Our target is 4a-hydroxytetrahydrobiopterin dehydratase from Oceanospirillales, and the binder is a nanobody. Residues are numbered sequentially along each chain.

Target: MSQCLEETALQTALAAMPGWEHLLVDGADAIGKCWHFADFAGAFRMAEQVAALAEERNHHPRMTVDWGKLTILWWSHEAGGVTSADLQMAQGCDAISG

Starting design: QVQLVESGGGLAKPGGSLRLSCVATGTVDSIFAMGWYRQAPGKDRELVAEIFVKGTTFYADSVKGRFTISRDDAKNAVYLQMSDLKSEDTAVYYCNILDRVRRSGTTRFKAYWGQGTRVTVSS

Co-folded model of the target and the binder:
């Protein structure tokens, strides 16, 4: 069972995760990051890899694919905020983007 | 076919140390992540530590500062150095490897799991 990170723990974790920011999605705490690409196809190729990881880990983000940009948001609906699972998936996204 | 062989579990006293090892045999495409999960009696399996292809690591809060994950790519091995052991670390520990397969622009991740190695911490 996953528990929401306390505010201090969340901010400490984000300090070690460049580009990830705390924000609200429909009133719930979430973390988000944007990646930039030369075109839509590049953004989509990363999104496809993140989707594959999400399916394997059974933990899914909100993704927005724009021309030259991918935005990814993580939060845990049942917990109503950010859990350690969201942090784990965010680090997986960073590993994909390299 | 990939098989994971775990070792290093056993009995420890509080404050003690153990080192878990896991070696993958068989054919993998590209190892994306390696990690350790644990399941205590009556509890769900939980992530303990994970190390990614780029070397970055993730630790559960309950083990930060006490456990260290590392990998040896030449041996397709992952290790968990467990220090300052506590009774709440008692669990079956499972090795996990996440293989990334790319074919024709499509990506799939395939997880492999070990059979588990028991760690018991008691006075």
């Amino acid at each position: 069972m996953s528990q929401c990170l306390e505010e201090t723990a969340l901010q400490t974790a984000l300090a070690a995760m460049p580009g990830w920011e705390h924000l609200l999605v429909d009133g719930a705490d979430a973390i988000g990051k944007c990646w930039h690409f030369a075109d839509f196809a590049g953004a989509f190729r990363m999104a496809e890899q993140v989707a594959a990881l999400a399916e394997e880990r059974n933990h899914h983000p909100r993704m927005t694919v724009d021309w030259g940009k991918l935005t990814i948001l993580w939060w845990s609906h049942e917990a109503g905020g950010v859990t350690s699972a969201d942090l784990q998936m965010a680090q997986g996204c960073d590993a994909i983007s390299g | 076919q990939v098989q994971l062989v775990e070792s290093g579990g056993g009995l420890a006293k509080p404050g003690g140390s153990l080192r878990l090892s896991c070696v993958a045999t068989g054919t993998v495409d590209s190892i994306f992540a390696m990690g350790w999960y644990r399941q205590a009696p009556g509890k769900d399996r939980e992530l303990v530590a994970e190390i990614f292809v780029k070397g970055t690591t993730f630790y559960a809060d309950s083990v930060k500062g006490r456990f260290t994950i590392s990998r040896d790519d030449a041996k397709n091995a992952v290790y968990l150095q467990m220090s300052d052991l506590k009774s709440e670390d008692t669990a079956v520990y499972y090795c996990n490897i996440l293989d990334r397969v790319r074919r024709s622009g499509t990506t799939r991740f395939k997880a492999y799991w070990g059979q588990g190695t028991r760690v018991t911490v008691s006075s």

Every structure here, and every effect on binding, comes from a computation rather than an experiment.

Let's begin with three replacements in CDR3: L98N, G105R and K110N. In the starting design, L98 rests against the target's E56, G105 lies loosely near E48, and K110 lies loosely near E56. This variant is expected to be a weaker binder, so the starting design remains the best design so far. N98 has only loose contact with L53, E56 and R57, N110 has no steady partner, and R105 comes close to the target's R45. Two positive charges near each other probably don't help, though the three replacements can't be separated.

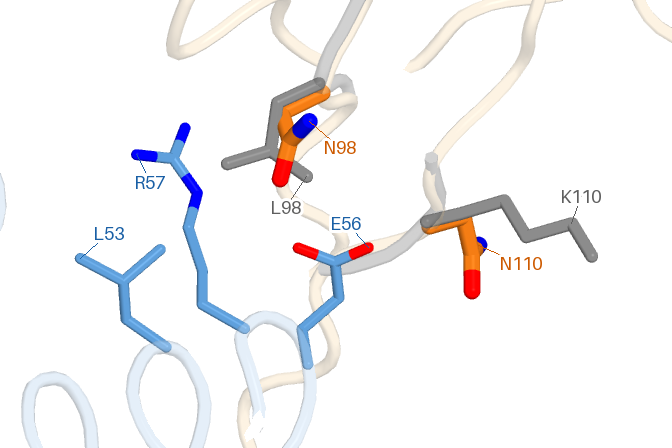
The old side chains are gray, the new ones orange and the target's residues blue: L98N and K110N near L53, E56 and R57. These views use one predicted model apiece and draw its polar contacts as dashes; only those that persist from model to model count as bonds in the text.

Next, K54R in CDR2 and R100K in CDR3. K54 sits against the target's G98, while R100 lies loosely near Q49 and I96. Predicted binding hardly moves, and we keep the design we had. R54 stays against G98 and adds a hydrogen bond to its backbone; K100 forms a hydrogen bond to Q49. Both positions keep their positive charge, which may be why so little changes.

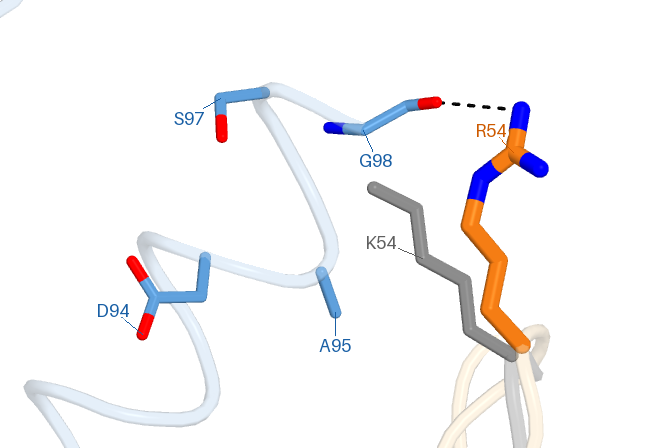
K54R beside the target's D94, A95, S97 and G98.

Now R102W and F109K, both in CDR3. R102 makes a hydrogen bond to the target's Q49, and F109 nestles against A52, L53 and E56. The variant is expected to be a much weaker binder, and it is set aside. The model doesn't settle on a reliable placement, so there are no new contacts to interpret. A plausible reason is that lysine puts a charge where phenylalanine met the nonpolar A52 and L53, but R102W may matter as much.

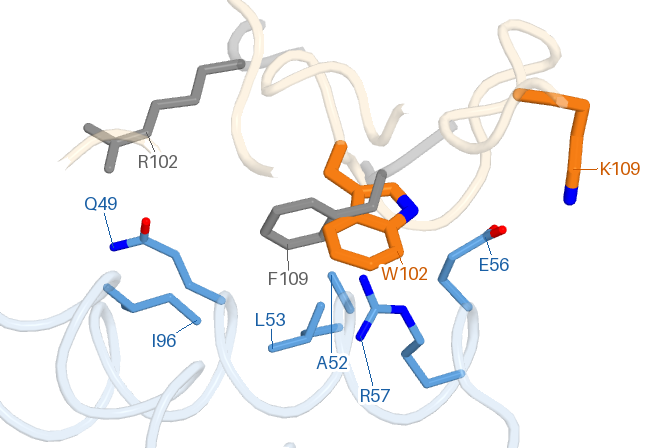
R102W and F109K laid onto the earlier design's pose, with the target's Q49, A52, L53, E56, R57 and I96.

The next variant pairs F58L in CDR2 with T106R in CDR3. F58 lies against the target's L87, Q88 and Q91; T106 is loosely near E48. This one is expected to be a stronger binder, and it becomes the best design so far. L58 keeps only the contact with Q88, R106 is still loosely near E48, and F109 now also reaches I96. A positive charge near the acidic E48 may help, but the pair was tried together, so neither replacement can claim the gain.

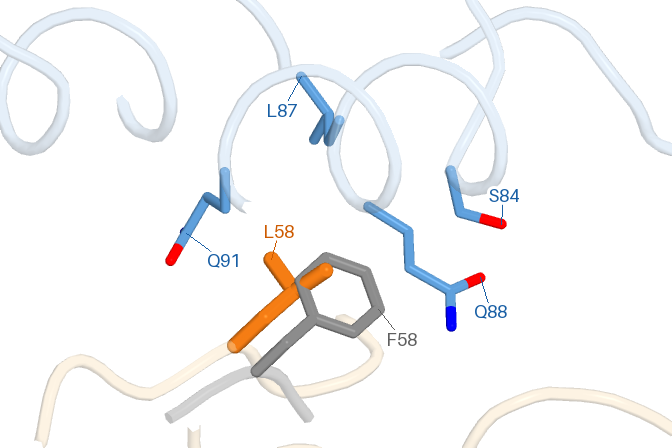
F58L beside the target's S84, L87, Q88 and Q91.

From there we take F52Y, L58I and R106G. F52 sits against the target's Q91, G92 and A95, L58 against Q88, and R106 loosely near E48. Here the variant is expected to be a weaker binder, and the best design so far stands. Y52 keeps its neighbors and even gains a hydrogen bond to the backbone of Q88, while I58 still touches Q88. G106 stays loosely near E48, but the salt bridge between the binder's R102 and E48 is gone. Losing positive charge around E48 may be part of the story.

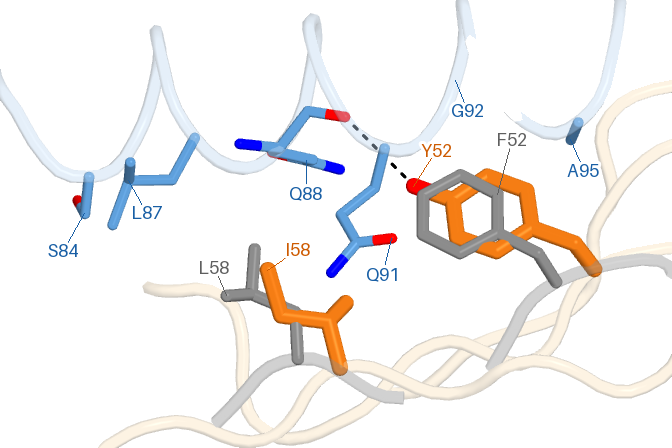
F52Y and L58I beside the target's S84, L87, Q88, Q91, G92 and A95.

Staying in CDR2, we try K54N with T57S. K54 touches the target's G98 and makes a hydrogen bond to its backbone; T57 is loosely near Q91. Together they give a design that is expected to be a stronger binder, and we carry both forward. N54 lets go of G98 and settles against A95, while S57 stays much where T57 was. Perhaps a shorter, uncharged side chain suits the small A95 better, with the caveat that T57S came along.

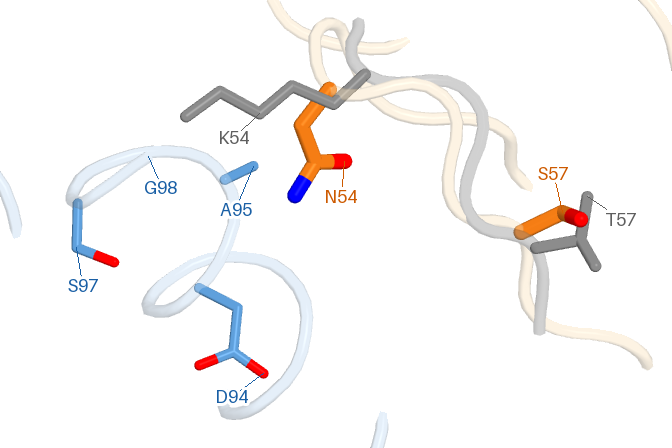
K54N and T57S near the target's D94, A95, S97 and G98.

Three more replacements: T56V, G105A and A111K. T56 makes a hydrogen bond to the target's Q91, G105 is loosely near E48, and A111 is loosely near E56. The variant is expected to be a weaker binder, and the best design so far is unchanged. K111 does form a salt bridge with E56. Yet V56 is only loosely near Q91, A105 adds nothing new, Y37 loses its hydrogen bond to Q88, and F109 loses I96. Valine's side chain can't make hydrogen bonds, which is one likely cost.

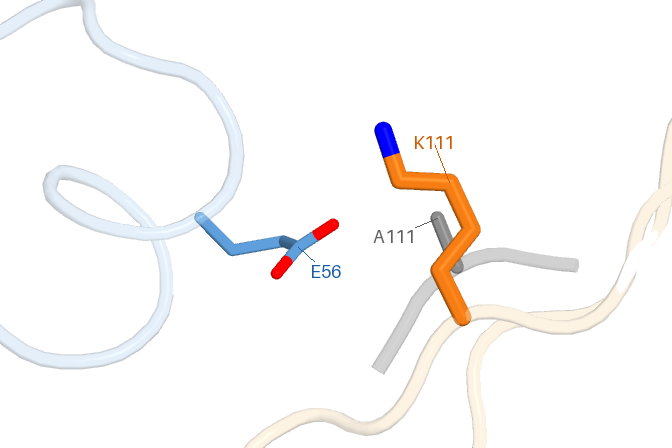
A111K beside the target's E56.

What about two aromatics in CDR3, L98F and R100F? L98 rests against the target's E56, and R100 makes a hydrogen bond to Q49. This variant is expected to be a far weaker binder, and we go back to the design before it. F98 still covers E56 and adds R57, but F100 is left only loosely near Q49. Phenylalanine can't replace arginine's hydrogen bond or its charge, which probably contributes, though L98F isn't cleared either.

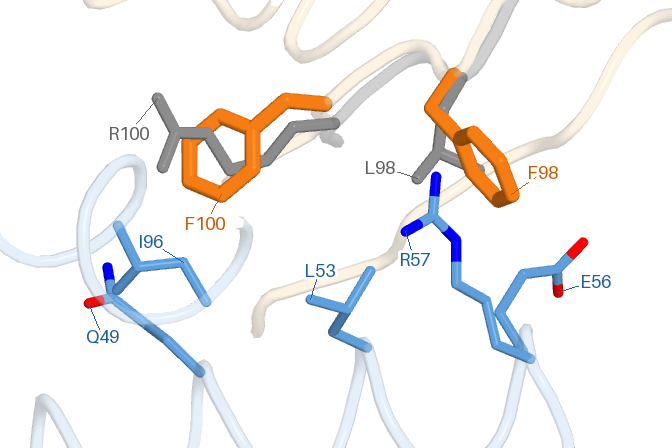
L98F and R100F near the target's Q49, L53, E56, R57 and I96.

Now R108K and F109T. R108 is loosely near the target's A52, while F109 touches A52, L53, E56 and I96. Again the variant is expected to be a much weaker binder, and neither replacement is kept. K108 has no steady contact, and T109 holds on to E56 alone. Elsewhere there are gains: D44 makes a hydrogen bond to the backbone of M1, N96 makes one to R57, and L98 moves from E56 to R57. They don't appear to make up for the large nonpolar ring that threonine lacks.

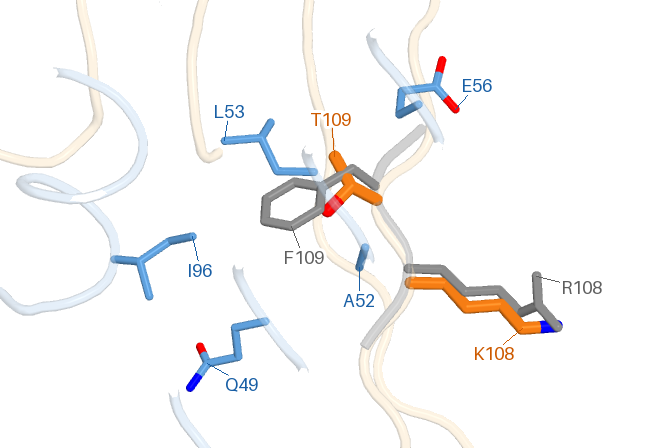
R108K and F109T near the target's Q49, A52, L53, E56 and I96.

On to F32S in CDR1 and N54H in CDR2. F32 lies against the target's L53, G92, A95 and I96, and N54 against A95. The predicted effect is a large loss: this is expected to be a far weaker binder, and the best design so far holds. S32 is only loosely near A95. H54 makes a hydrogen bond to Q91 and touches D94 and A95, and V53, T56 and L58 pick up contacts with A95, Q91 and L87, while L98 loses E56. Serine is small and polar, so losing the ring at 32 is a reasonable suspect.

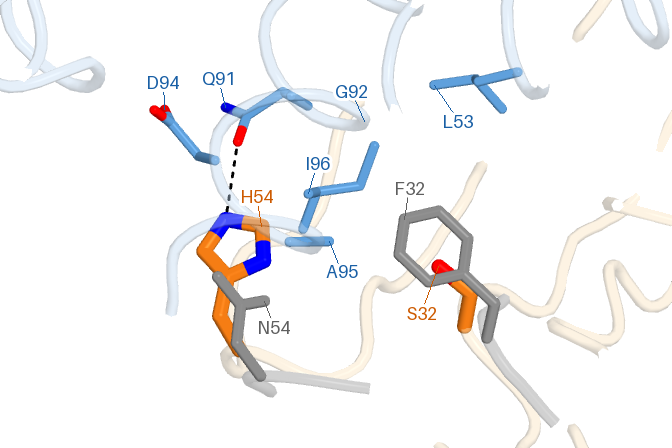
F32S and N54H near the target's L53, Q91, G92, D94, A95 and I96.

The same two positions again, now as F32Y and N54H. The old residues touch what they did a moment ago: F32 meets L53, G92, A95 and I96, and N54 meets A95. This variant, too, is expected to be a much weaker binder, and we don't adopt it. Y32 keeps L53, A95 and I96 and makes a hydrogen bond to the backbone of G92; H54 touches A95 and G98 and makes a hydrogen bond to the backbone of G98. On paper that looks fine, so the contacts don't explain the loss.

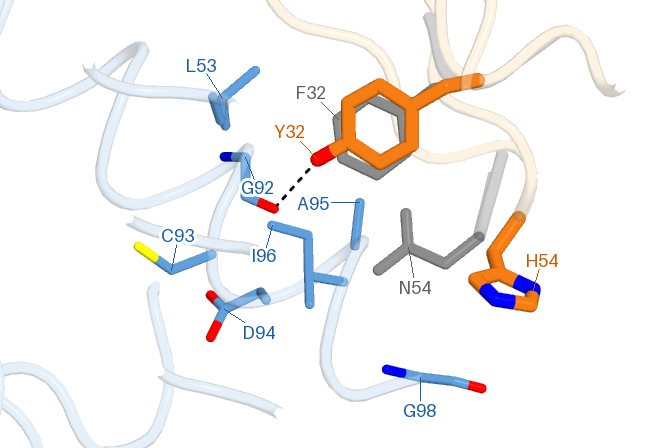
F32Y and N54H near the target's L53, G92, C93, D94, A95, I96 and G98.

Next come T56N, S57T and A111S. T56 makes a hydrogen bond to the target's Q91, S57 is loosely near Q91, and A111 is loosely near E56. As a set they are expected to make a stronger binder, and this is now the best design so far. N56 keeps the hydrogen bond to Q91, and T57 stays loosely near it. S111 makes hydrogen bonds to E56 through both its backbone and its side chain. D44 gains one to the backbone of M1, and L58 regains L87, while L98 loses E56. Serine offers a polar group that alanine lacks, a likely part of the gain.

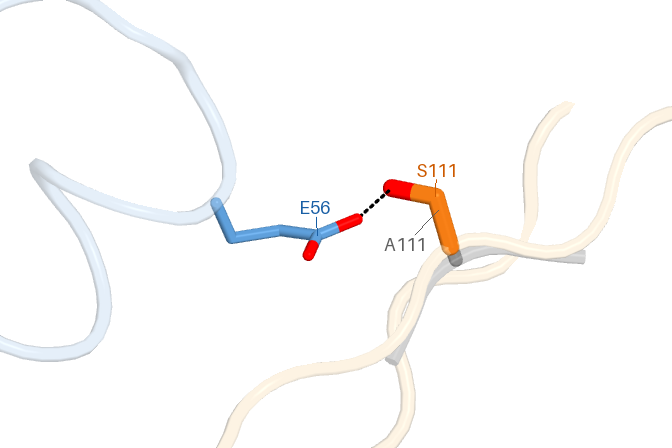
A111S beside the target's E56.

Three aliphatic replacements follow: F32L, T107I and F109I. F32 meets the target's L53, G92, A95 and I96. T107 makes hydrogen bonds to E48 through backbone and side chain and touches Q49 and A52, and F109 meets A52, L53, E56 and I96. The variant is expected to be a weaker binder, so it goes no further. L32 keeps A95 and I96, I107 keeps only Q49, and I109 loses I96. V53, L98 and S111 gain contacts with A95, R57 and E56, but D44 loses M1 and L58 loses L87. Isoleucine's side chain can't make T107's hydrogen bond, a probable cost among several.

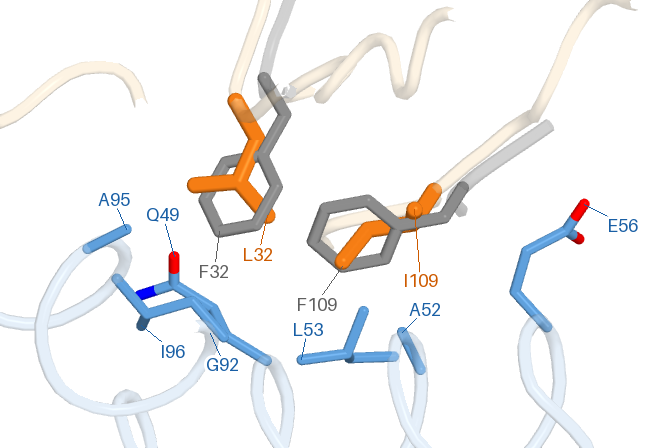
F32L and F109I near the target's Q49, A52, L53, E56, G92, A95 and I96.

Then N56I with K110G. N56 makes a hydrogen bond to the target's Q91, and K110 is loosely near E56. This variant is expected to be a weaker binder, and N56 and K110 stay. I56 touches Q91 without the hydrogen bond, and G110 remains loosely near E56. L98 and S111 now rest against E56, but S111 loses its side-chain hydrogen bond there, L58 loses L87 and F109 loses I96. A nonpolar side chain is probably a poor match for the polar Q91.

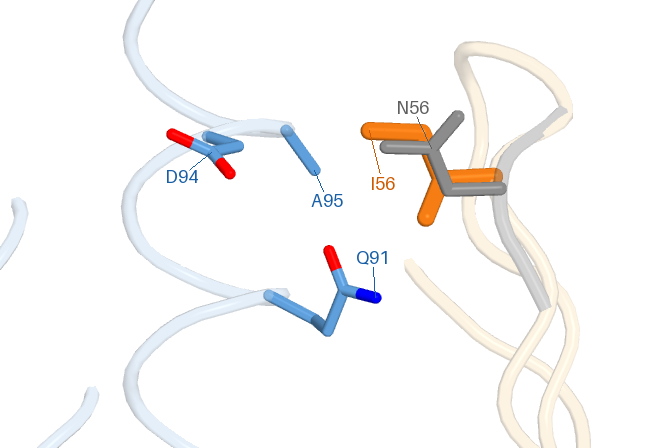
N56I near the target's Q91, D94 and A95.

Back in CDR3, we take G105N, T107Q and K110N. G105 is loosely near the target's E48, K110 is loosely near E56, and T107 holds E48 with two hydrogen bonds while touching Q49 and A52. Once more the variant is expected to be a weaker binder, and the best design so far is kept. Q107 makes a hydrogen bond to Q49 and touches it, but gives up E48 and A52. N105 has no steady contact, N110 is only loosely near E56, and S111 touches E56 but loses its side-chain hydrogen bond. Trading charged E48 for neutral Q49 may be a poor exchange.

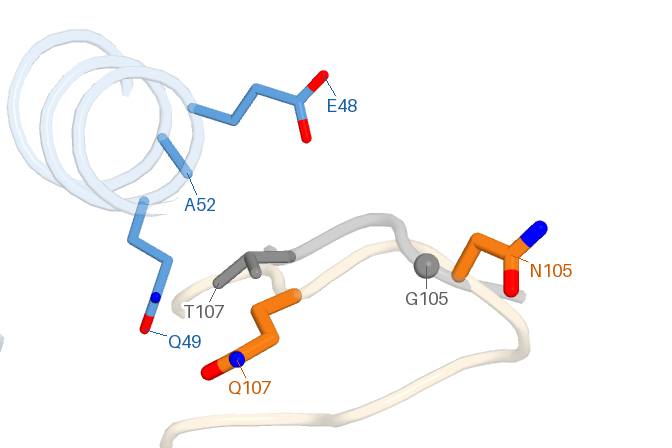
G105N and T107Q near the target's E48, Q49 and A52.

One more pair: F32I and N54W. F32 lies against the target's L53, G92, A95 and I96, and N54 against A95. The variant is expected to be a far weaker binder, and both replacements are dropped. I32 is only loosely near A95, and W54 finds no steady contact. L98 gains L53, but D44 loses M1, F52 loses A95 and N56 loses its hydrogen bond to Q91. Isoleucine lacks the flat ring of phenylalanine, and tryptophan may simply be too large at 54.

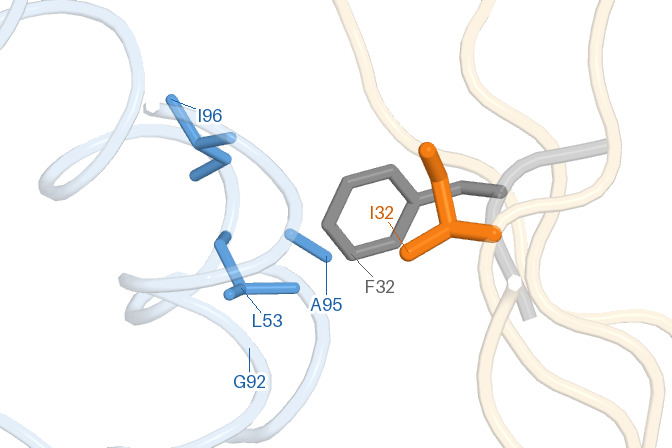
F32I near the target's L53, G92, A95 and I96.

That makes the variant with T56N, S57T and A111S the overall best. Against the starting design it carries K54N, T56N, F58L, T106R and A111S, with position 57 back to threonine, and it is expected to be a far stronger binder.

Final design: QVQLVESGGGLAKPGGSLRLSCVATGTVDSIFAMGWYRQAPGKDRELVAEIFVNGNTLYADSVKGRFTISRDDAKNAVYLQMSDLKSEDTAVYYCNILDRVRRSGRTRFKSYWGQGTRVTVSS

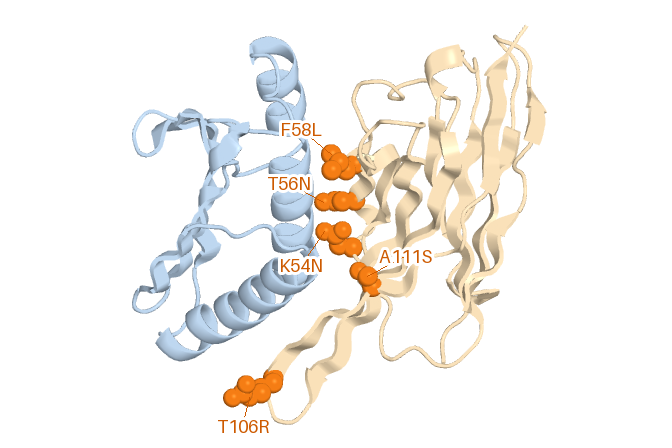
The whole final complex, target pale blue and binder pale orange, with the side chains that differ from the start as orange spheres.

So what does this target want from a binder? The predictions favor phenylalanine at 32 and 109, filling the nonpolar surface around L53, A95 and I96, with A52 beside 109. Every replacement tried at either position came out weaker, though always in company. F52 covers Q91, G92 and A95, and its one replacement, tyrosine, was also in a weaker variant.

Around that core, polar partners matter. The predictions favor threonine at 107 for E48, arginine at 102 and 106 for positive charge near E48, and arginine or lysine at 100 for Q49. At 56, a side chain that can hydrogen-bond to Q91 looks better than a nonpolar one. At 111, serine suits E56; lysine made a salt bridge there, but in a weaker variant. E50 pairs with R57 and was never varied, so its value is untested.

At 54, small and neutral asparagine looks best, while histidine and tryptophan appeared only in much weaker variants that also changed F32. Leucine at 58 is a reasonable choice, but its own effect was never isolated.

What to avoid, then: charge or small polar groups in place of F109, loss of the ring at 32, nonpolar side chains facing Q91 from 56, and added positive charge near R45. And a new hydrogen bond is no guarantee: F32Y with N54H gained two and was still predicted to bind far more weakly.